Engineer: How does a small helical binder grip an exposed leucine and tyrosine on a surface crowded with positively charged arginines? That is the problem at this site on a DUF1643 domain-containing protein from Granulosicoccus sp.

The target is: MMITRSARFSRCGTYRYELLRRWDEGSGCCVFIGLNPSTADAGMDDPTVRRCMGFARDWGFQQLKLVNLFAYRTPYPRELHRCANPAGSANRRAIRRACHRADKVVAAWGVHGSLHDQAQKLADIWVELSLECFGLTQSGQPVHPLYQRRDAALQPFRNSLV

The starting minibinder is: NEEEEQKEEIEKLLKELKELLEKIEKNGSKFDEAIILDMKNSVENLAEQASESDDPEERKEIYDAMKFLFKELLEFQKEIKEKQ

Backbone model:
Amino acid sequence: MMITRSARFSRCGTYRYELLRRWDEGSGCCVFIGLNPSTADAGMDDPTVRRCMGFARDWGFQQLKLVNLFAYRTPYPRELHRCANPAGSANRRAIRRACHRADKVVAAWGVHGSLHDQAQKLADIWVELSLECFGLTQSGQPVHPLYQRRDAALQPFRNSLV
Amino acid sequence: NEEEEQKEEIEKLLKELKELLEKIEKNGSKFDEAIILDMKNSVENLAEQASESDDPEERKEIYDAMKFLFKELLEFQKEIKEKQ
């Protein structure tokens, strides 16, 4: 099986705006919206990317795109508090472009989704979409995909952030 | 035997997750209760997946998720300590 791997970074590499994986089977595109990129890059998958690929393939899609509330690359979400611009200047455009071209959009950014009110700042994008999620945290954030069962069902994610 | 070693690695990490979560619960404040409950639910979900899995590749994915969750717990533990 051939898997096309690419990613879109800022020039300095500090931000990853989009990660793409495409394979031969299926059709259409699935987008996941996470919190922030970790160690995955154009050629390397981390556990979250592998998990999202599994869901997208099982659902019959040919392509996965991963975008994030914050484009700042760090394995430590705590660093997002200190970063002057954790979202990145091109991130809003990257999210909008990926989500509007997608056949399915899954919100999955986890417990830290209220950080800097970033999800709320993007509400104008969410209202244009039919977002789904696996479930909600106690505070109403869409749960992280890595902990979900392979056969987990999606549910509508209501724009309570608006 | 390789399958048995994989299952033993998973059980060991699950025990470590539960022990770390107990420490976080004891040291957390009332403001941490919602996040702690979310973490407990994630640990329980992964434990259930591990107990039901008959697929070695699926067990590898569960193990990777457990390692990621363990890192998340350690980072949260540091946040609690910094607040104190």

Analyst: Every structure and outcome here is predicted, and none comes from measurement. The binder's second and third helices cover target L146 and Y147, with acidic side chains reaching toward the surrounding arginines.

Engineer: Binder K78, on helix 3, sits near the like charge of target R78. What does the edit K78F do?

Analyst: It is predicted to be neutral. The phenylalanine rests against target R78, and binder E61 gains a salt bridge to target R150, but the starting design stays.

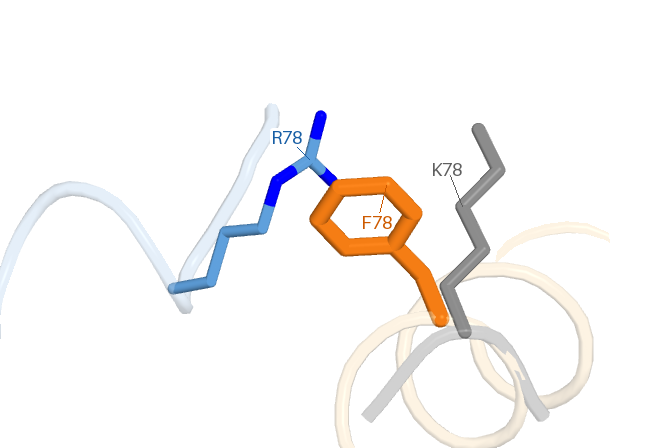
K78F beside target R78, with the old side chain gray, the new one orange and target residues blue. Only one of the repeated predictions is pictured each time, with dashes for its possible hydrogen bonds; the description keeps to bonds found in a majority of the models.

Engineer: On helix 2, D38 touches target V111, T137 and Q138, hydrogen-bonding to the Q138 backbone. Binder E52 pairs with target R149, and E79 touches target R78. What about D38E+E52D+E79D?

Analyst: The modelled interaction gets weaker. Binder D52 keeps its salt bridge, but E38 retains only target T137, and D79 hardly reaches target R78. The charges are unchanged, so side-chain length probably matters.

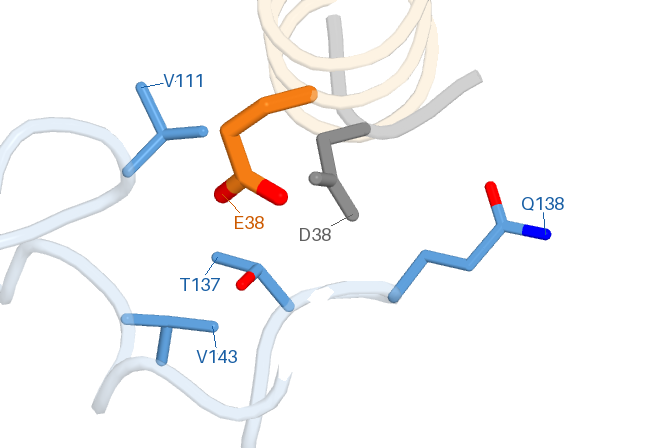
D38E with target V111, T137, Q138 and V143.

Engineer: Binder L46 lies against target Y147, and A65 against target L146. Binder Q49 hydrogen-bonds to the Y147 backbone and touches target R149. How does L46F+Q49W+A65F fare?

Analyst: It is far less likely to bind, by the model. No reliable binding position emerges. Enlarging these central side chains may overcrowd the interface, though no single edit can be blamed.

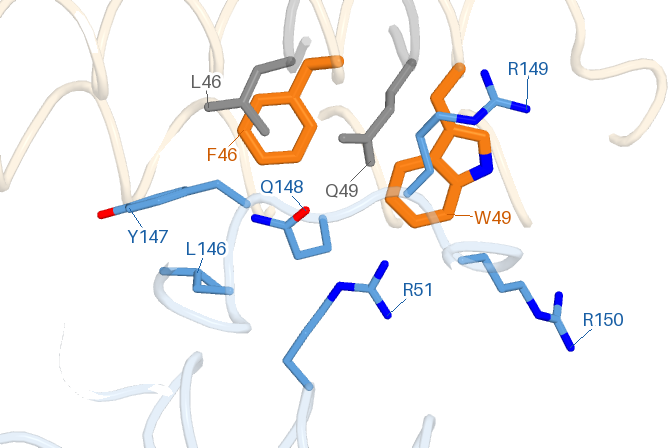
Q49W and L46F with target R51 and L146 through R150.

Engineer: Binder E52 pairs with target R149, loop residue D55 grazes target R150, and L69 contacts target Y147. What happens with E52W+D55Q+L69W?

Analyst: This is a much poorer predicted binder, placed too uncertainly to read its contacts. Removing acids near arginines or crowding target Y147 could be responsible.

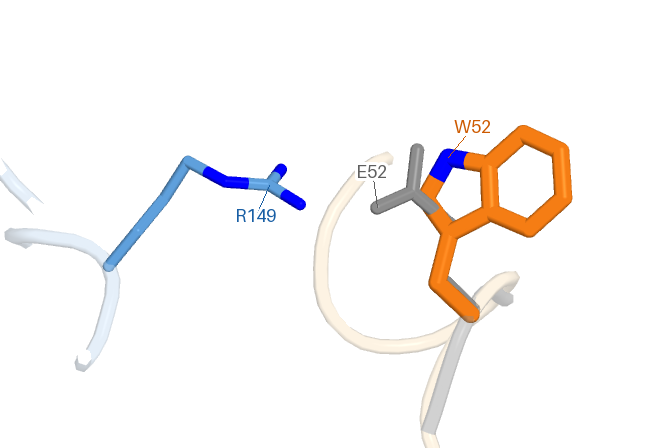
E52W near target R149, with the variant laid onto the earlier design's pose.

Engineer: And D38E alone, where the aspartate meets target V111, T137 and Q138?

Analyst: It is predicted to be strongly deleterious. The glutamate touches target V111 and T137 but loses Q138, while binder F68 loses target H144 and Y147. The extra methylene may shift the whole binder. The contacts don't explain why the earlier combination suffers less.

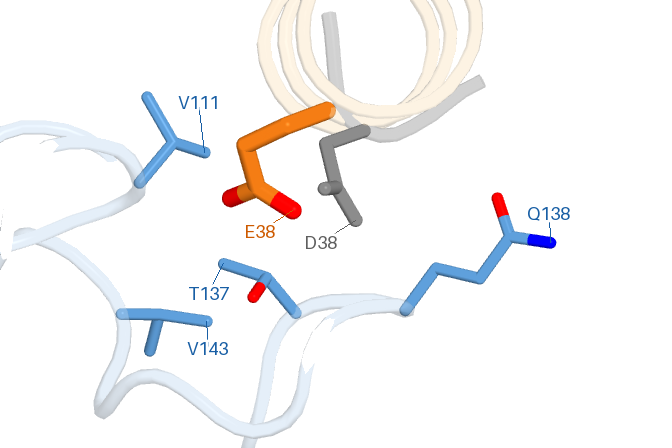
D38E among target V111, T137, Q138 and V143.

Engineer: Binder S42, on helix 2, sits against target Y147. What comes of S42N?

Analyst: The variant is expected to be a stronger binder and becomes the best design so far, so N42 carries forward. Asparagine touches the same tyrosine. Its larger polar side chain may fit more snugly, but no new partner explains the gain.

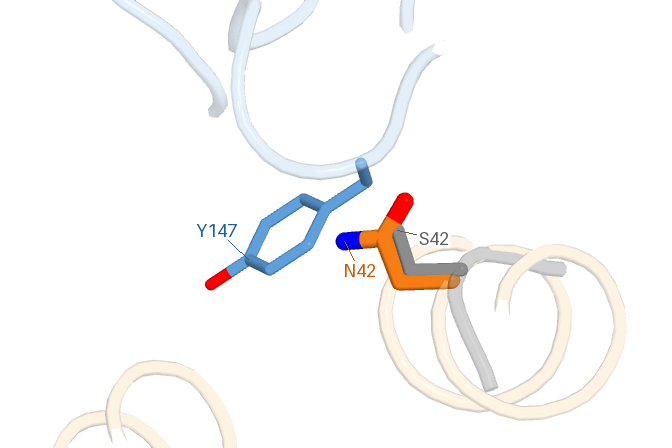
S42N beside target Y147.

Engineer: Binder Q49 still bonds to the target Y147 backbone and leans on target R149. What does Q49K do?

Analyst: The modelled interaction gets much weaker, with no dependable arrangement of the complex. Lysine replaces a neutral amide with a positive charge near arginines, and the lost amide, the charge or both may matter.

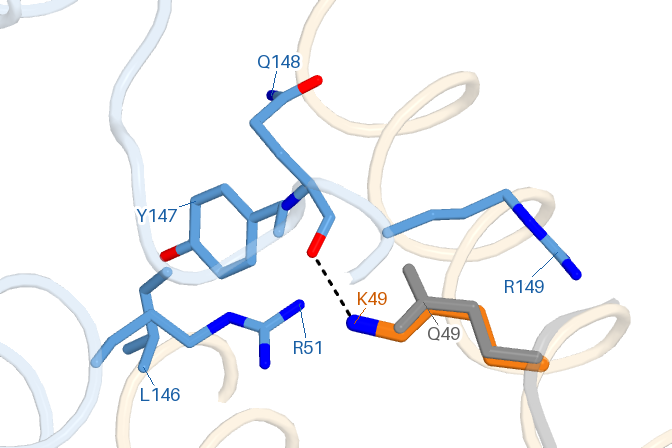
Q49K with target R51 and L146 through R149.

Engineer: On helix 3, A65 touches target L146. What about A65M?

Analyst: By the model, binding becomes far less likely. Methionine reaches target R51 as well as L146, while target P47 exchanges binder D64 for F68. That suggests the added bulk displaces the helix.

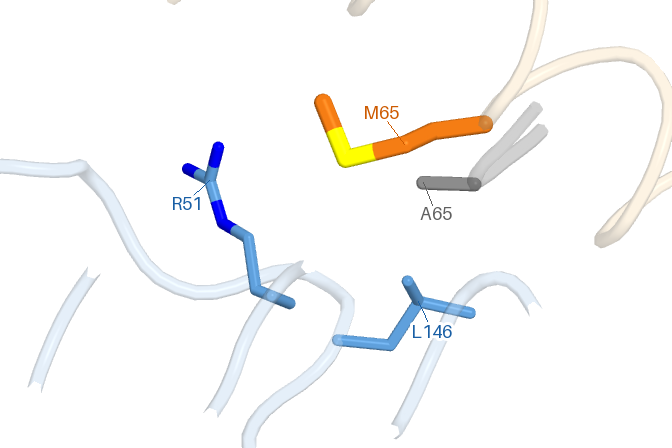
A65M with target R51 and L146.

Engineer: Binder D38 holds the target loop at Q138, K71 touches target Y76, and E79 touches target R78. How does D38N+K71W+E79P compare?

Analyst: Predicted binding is about unchanged, and the edits are dropped. Binder N38 keeps only target V111, W71 lies on target P75 and Y76, and P79 has no lasting contact. Unless the tryptophan compensates, the Q138 hydrogen bond is dispensable, which points to length as glutamate's problem at position 38.

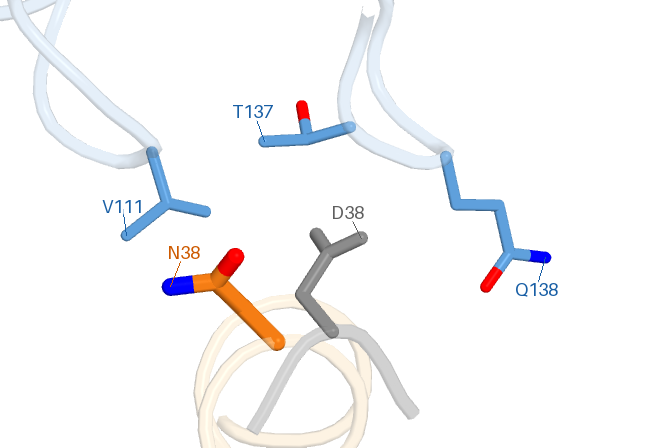
D38N with target V111, T137 and Q138.

Engineer: Binder E58 touches target R150, E61 now forms a salt bridge with that arginine, and E82 pairs with target R78. What about E58N+E61W+E82W?

Analyst: The result is a poorer predicted binder. Binder W61 contacts target R51, F55 and R150 and hydrogen-bonds with R51 and Q148, but N58 only brushes R150 and W82 has no steady partner. The new contacts may not repay the lost negative charge.

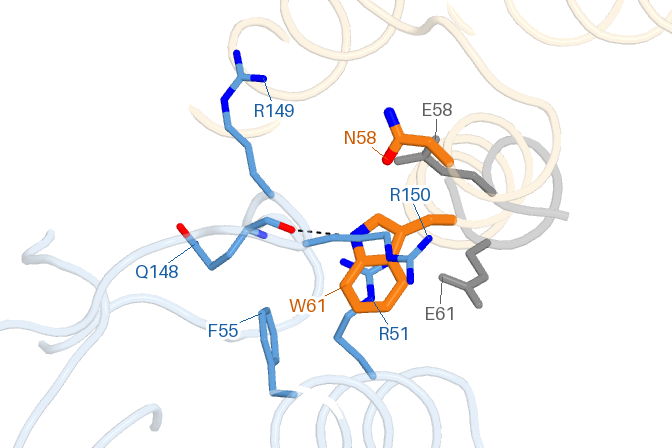
E61W and E58N with target R51, F55 and Q148 through R150.

Engineer: What if that E61, paired with target R150, is shortened by E61D?

Analyst: This trial is predicted to be neutral, so E61 stays. The aspartate pairs with target R50 instead, apparently an even trade between arginines.

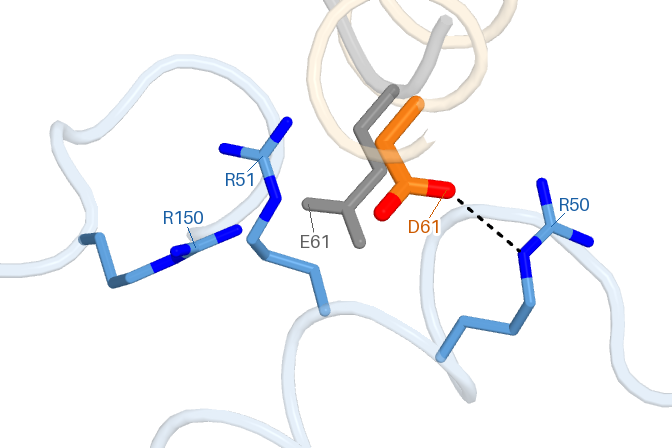
E61D with target R50, R51 and R150.

Engineer: Binder Q49 meets target Y147 and R149, E52 pairs with R149, and K78 lies against target R78. What does Q49R+E52Q+K78Q give?

Analyst: It is about as likely to bind, by the model, and is not kept. Binder R49 hydrogen-bonds to the backbones of target L146 and Q148, despite nearby target R51. Binder Q52 disengages, while Q78 still touches target R78. Positive charge at 49 thus seems tolerable in this combination, perhaps because arginine bonds to the backbone more readily than lysine.

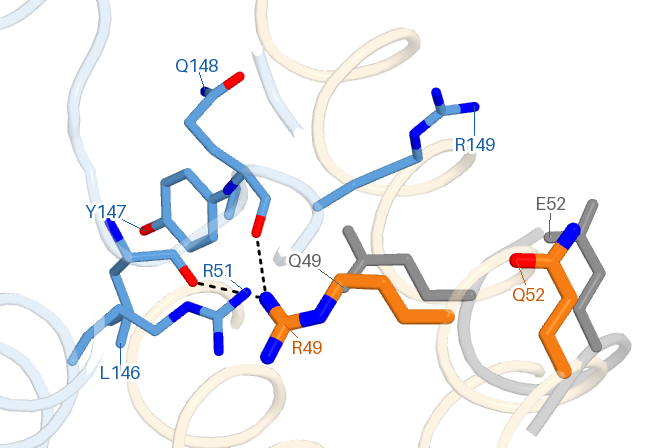
Q49R and E52Q with target R51 and L146 through R149.

Engineer: Near the binder's end, E82 forms a salt bridge with target R78. What about E82P?

Analyst: The modelled interaction stays level, and E82 remains. Proline makes no lasting target contact, suggesting that this peripheral bridge contributes little.

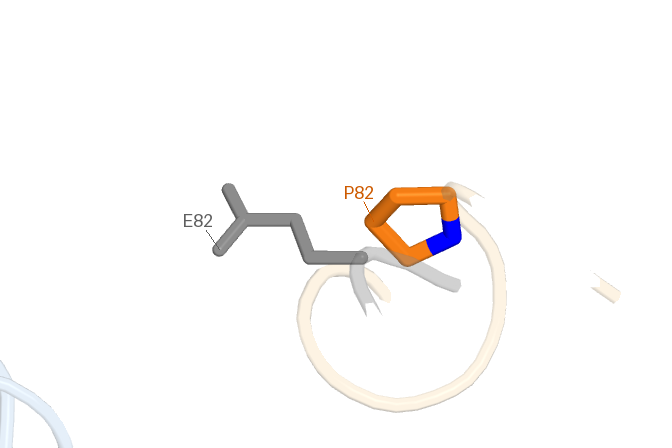
E82P, with the old binder laid onto the new pose.

Engineer: Binder Q49 bonds to the target Y147 backbone, E61 pairs with target R150, and K78 faces target R78. How does Q49I+E61W+K78D fare?

Analyst: It is expected to be a weaker binder. Binder D78 gains a salt bridge to target R78, and W61 contacts target R51, L146 and Q148. Binder I49 touches target R149 but loses the hydrogen bond. That loss, or replacing the acid at 61, may outweigh the gains.

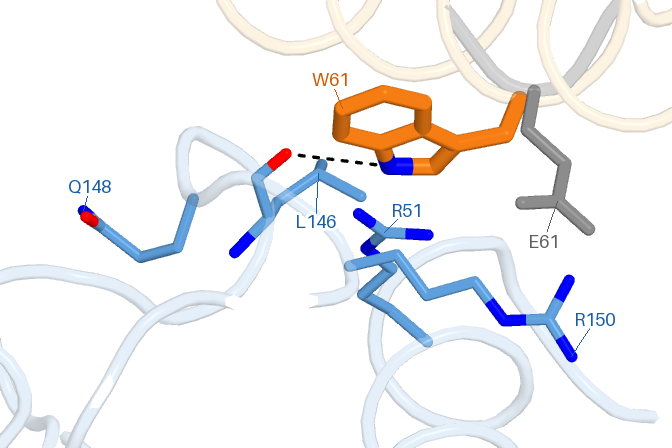
E61W with target R51, L146, Q148 and R150.

Engineer: Binder M39 grazes target V111, E61 pairs with target R150, and A65 rests on target L146. What happens with M39H+E61D+A65G?

Analyst: The combination is predicted to be beneficial and becomes the best design so far. Binder H39 has no steady target contact, D61 pairs with target R51, and G65 just skims target L146 and Y147. Binder E48 gains a salt bridge to target R149, while E72 loses a hydrogen bond to target Y147. Smaller side chains may let helix 3 settle better, but E61D alone is neutral and neither other edit is isolated.

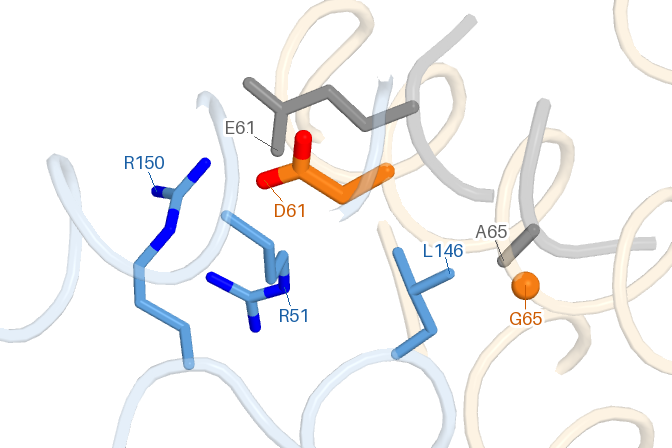
E61D and A65G with target R51, L146 and R150.

Engineer: In that design, E79 touches target R78. What does E79D do?

Analyst: Predicted binding holds steady, so E79 stays. Aspartate adds a salt bridge with that arginine, perhaps too exposed to water to count for much.

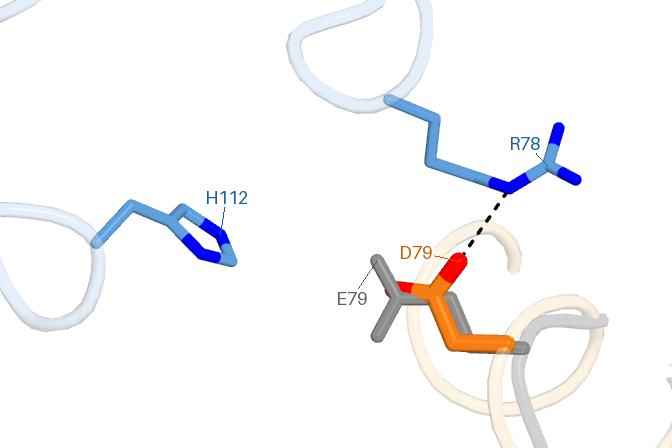
E79D with target R78 and H112.

Engineer: On helix 2, A34 only brushes target Q138. And A34K?

Analyst: The edit is predicted to be neutral and is not kept. Lysine lies against target Q138, but a flexible contact at the edge probably adds little.

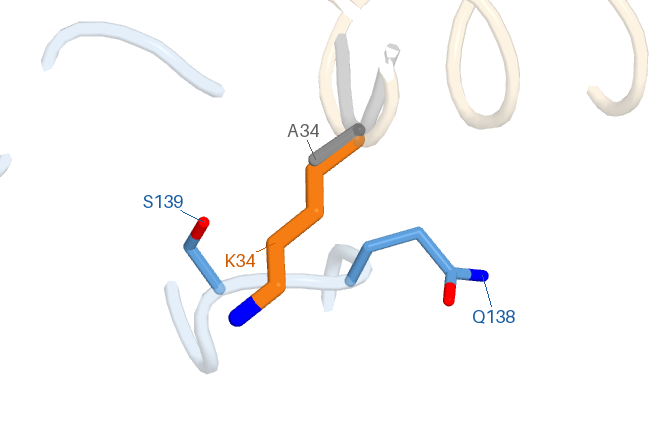
A34K with target Q138 and S139.

Engineer: Which design is best overall?

Analyst: The one carrying M39H+S42N+E61D+A65G, a better predicted binder than the start, with a confidently modelled interface.

Its sequence is: NEEEEQKEEIEKLLKELKELLEKIEKNGSKFDEAIILDHKNNVENLAEQASESDDPEERKDIYDGMKFLFKELLEFQKEIKEKQ

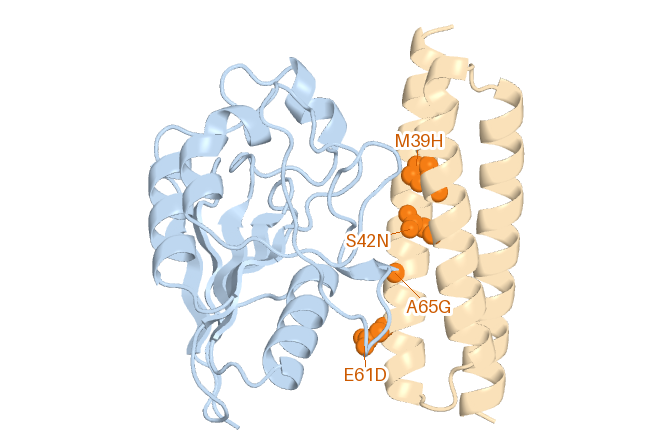
The whole final complex, with the target pale blue, the binder pale orange and side chains that differ from the start as orange spheres.

Engineer: What does this target want from a binder?

Analyst: The predictions favor a close fit around target L146 and Y147. Binder L46, F68 and L69 supply hydrophobic contact, N45 and Q49 hydrogen-bond to the target backbone, and asparagine is preferred to serine at 42. Position 65 does best small, and 38 with an aspartate-sized side chain. Around this core, the favored design sets acids at 48, 52, 55, 61 and 64 against target R149, R150, R51 and R50, while edits facing target R78 show little benefit.

The predictions disfavor glutamate at 38, lysine at 49 and bulk at 65. Less certainly, because those edits come in groups, they also argue against hydrophobic residues at 49, tryptophan in place of the acids at 52 and 61, and larger aromatics at 46 and 69.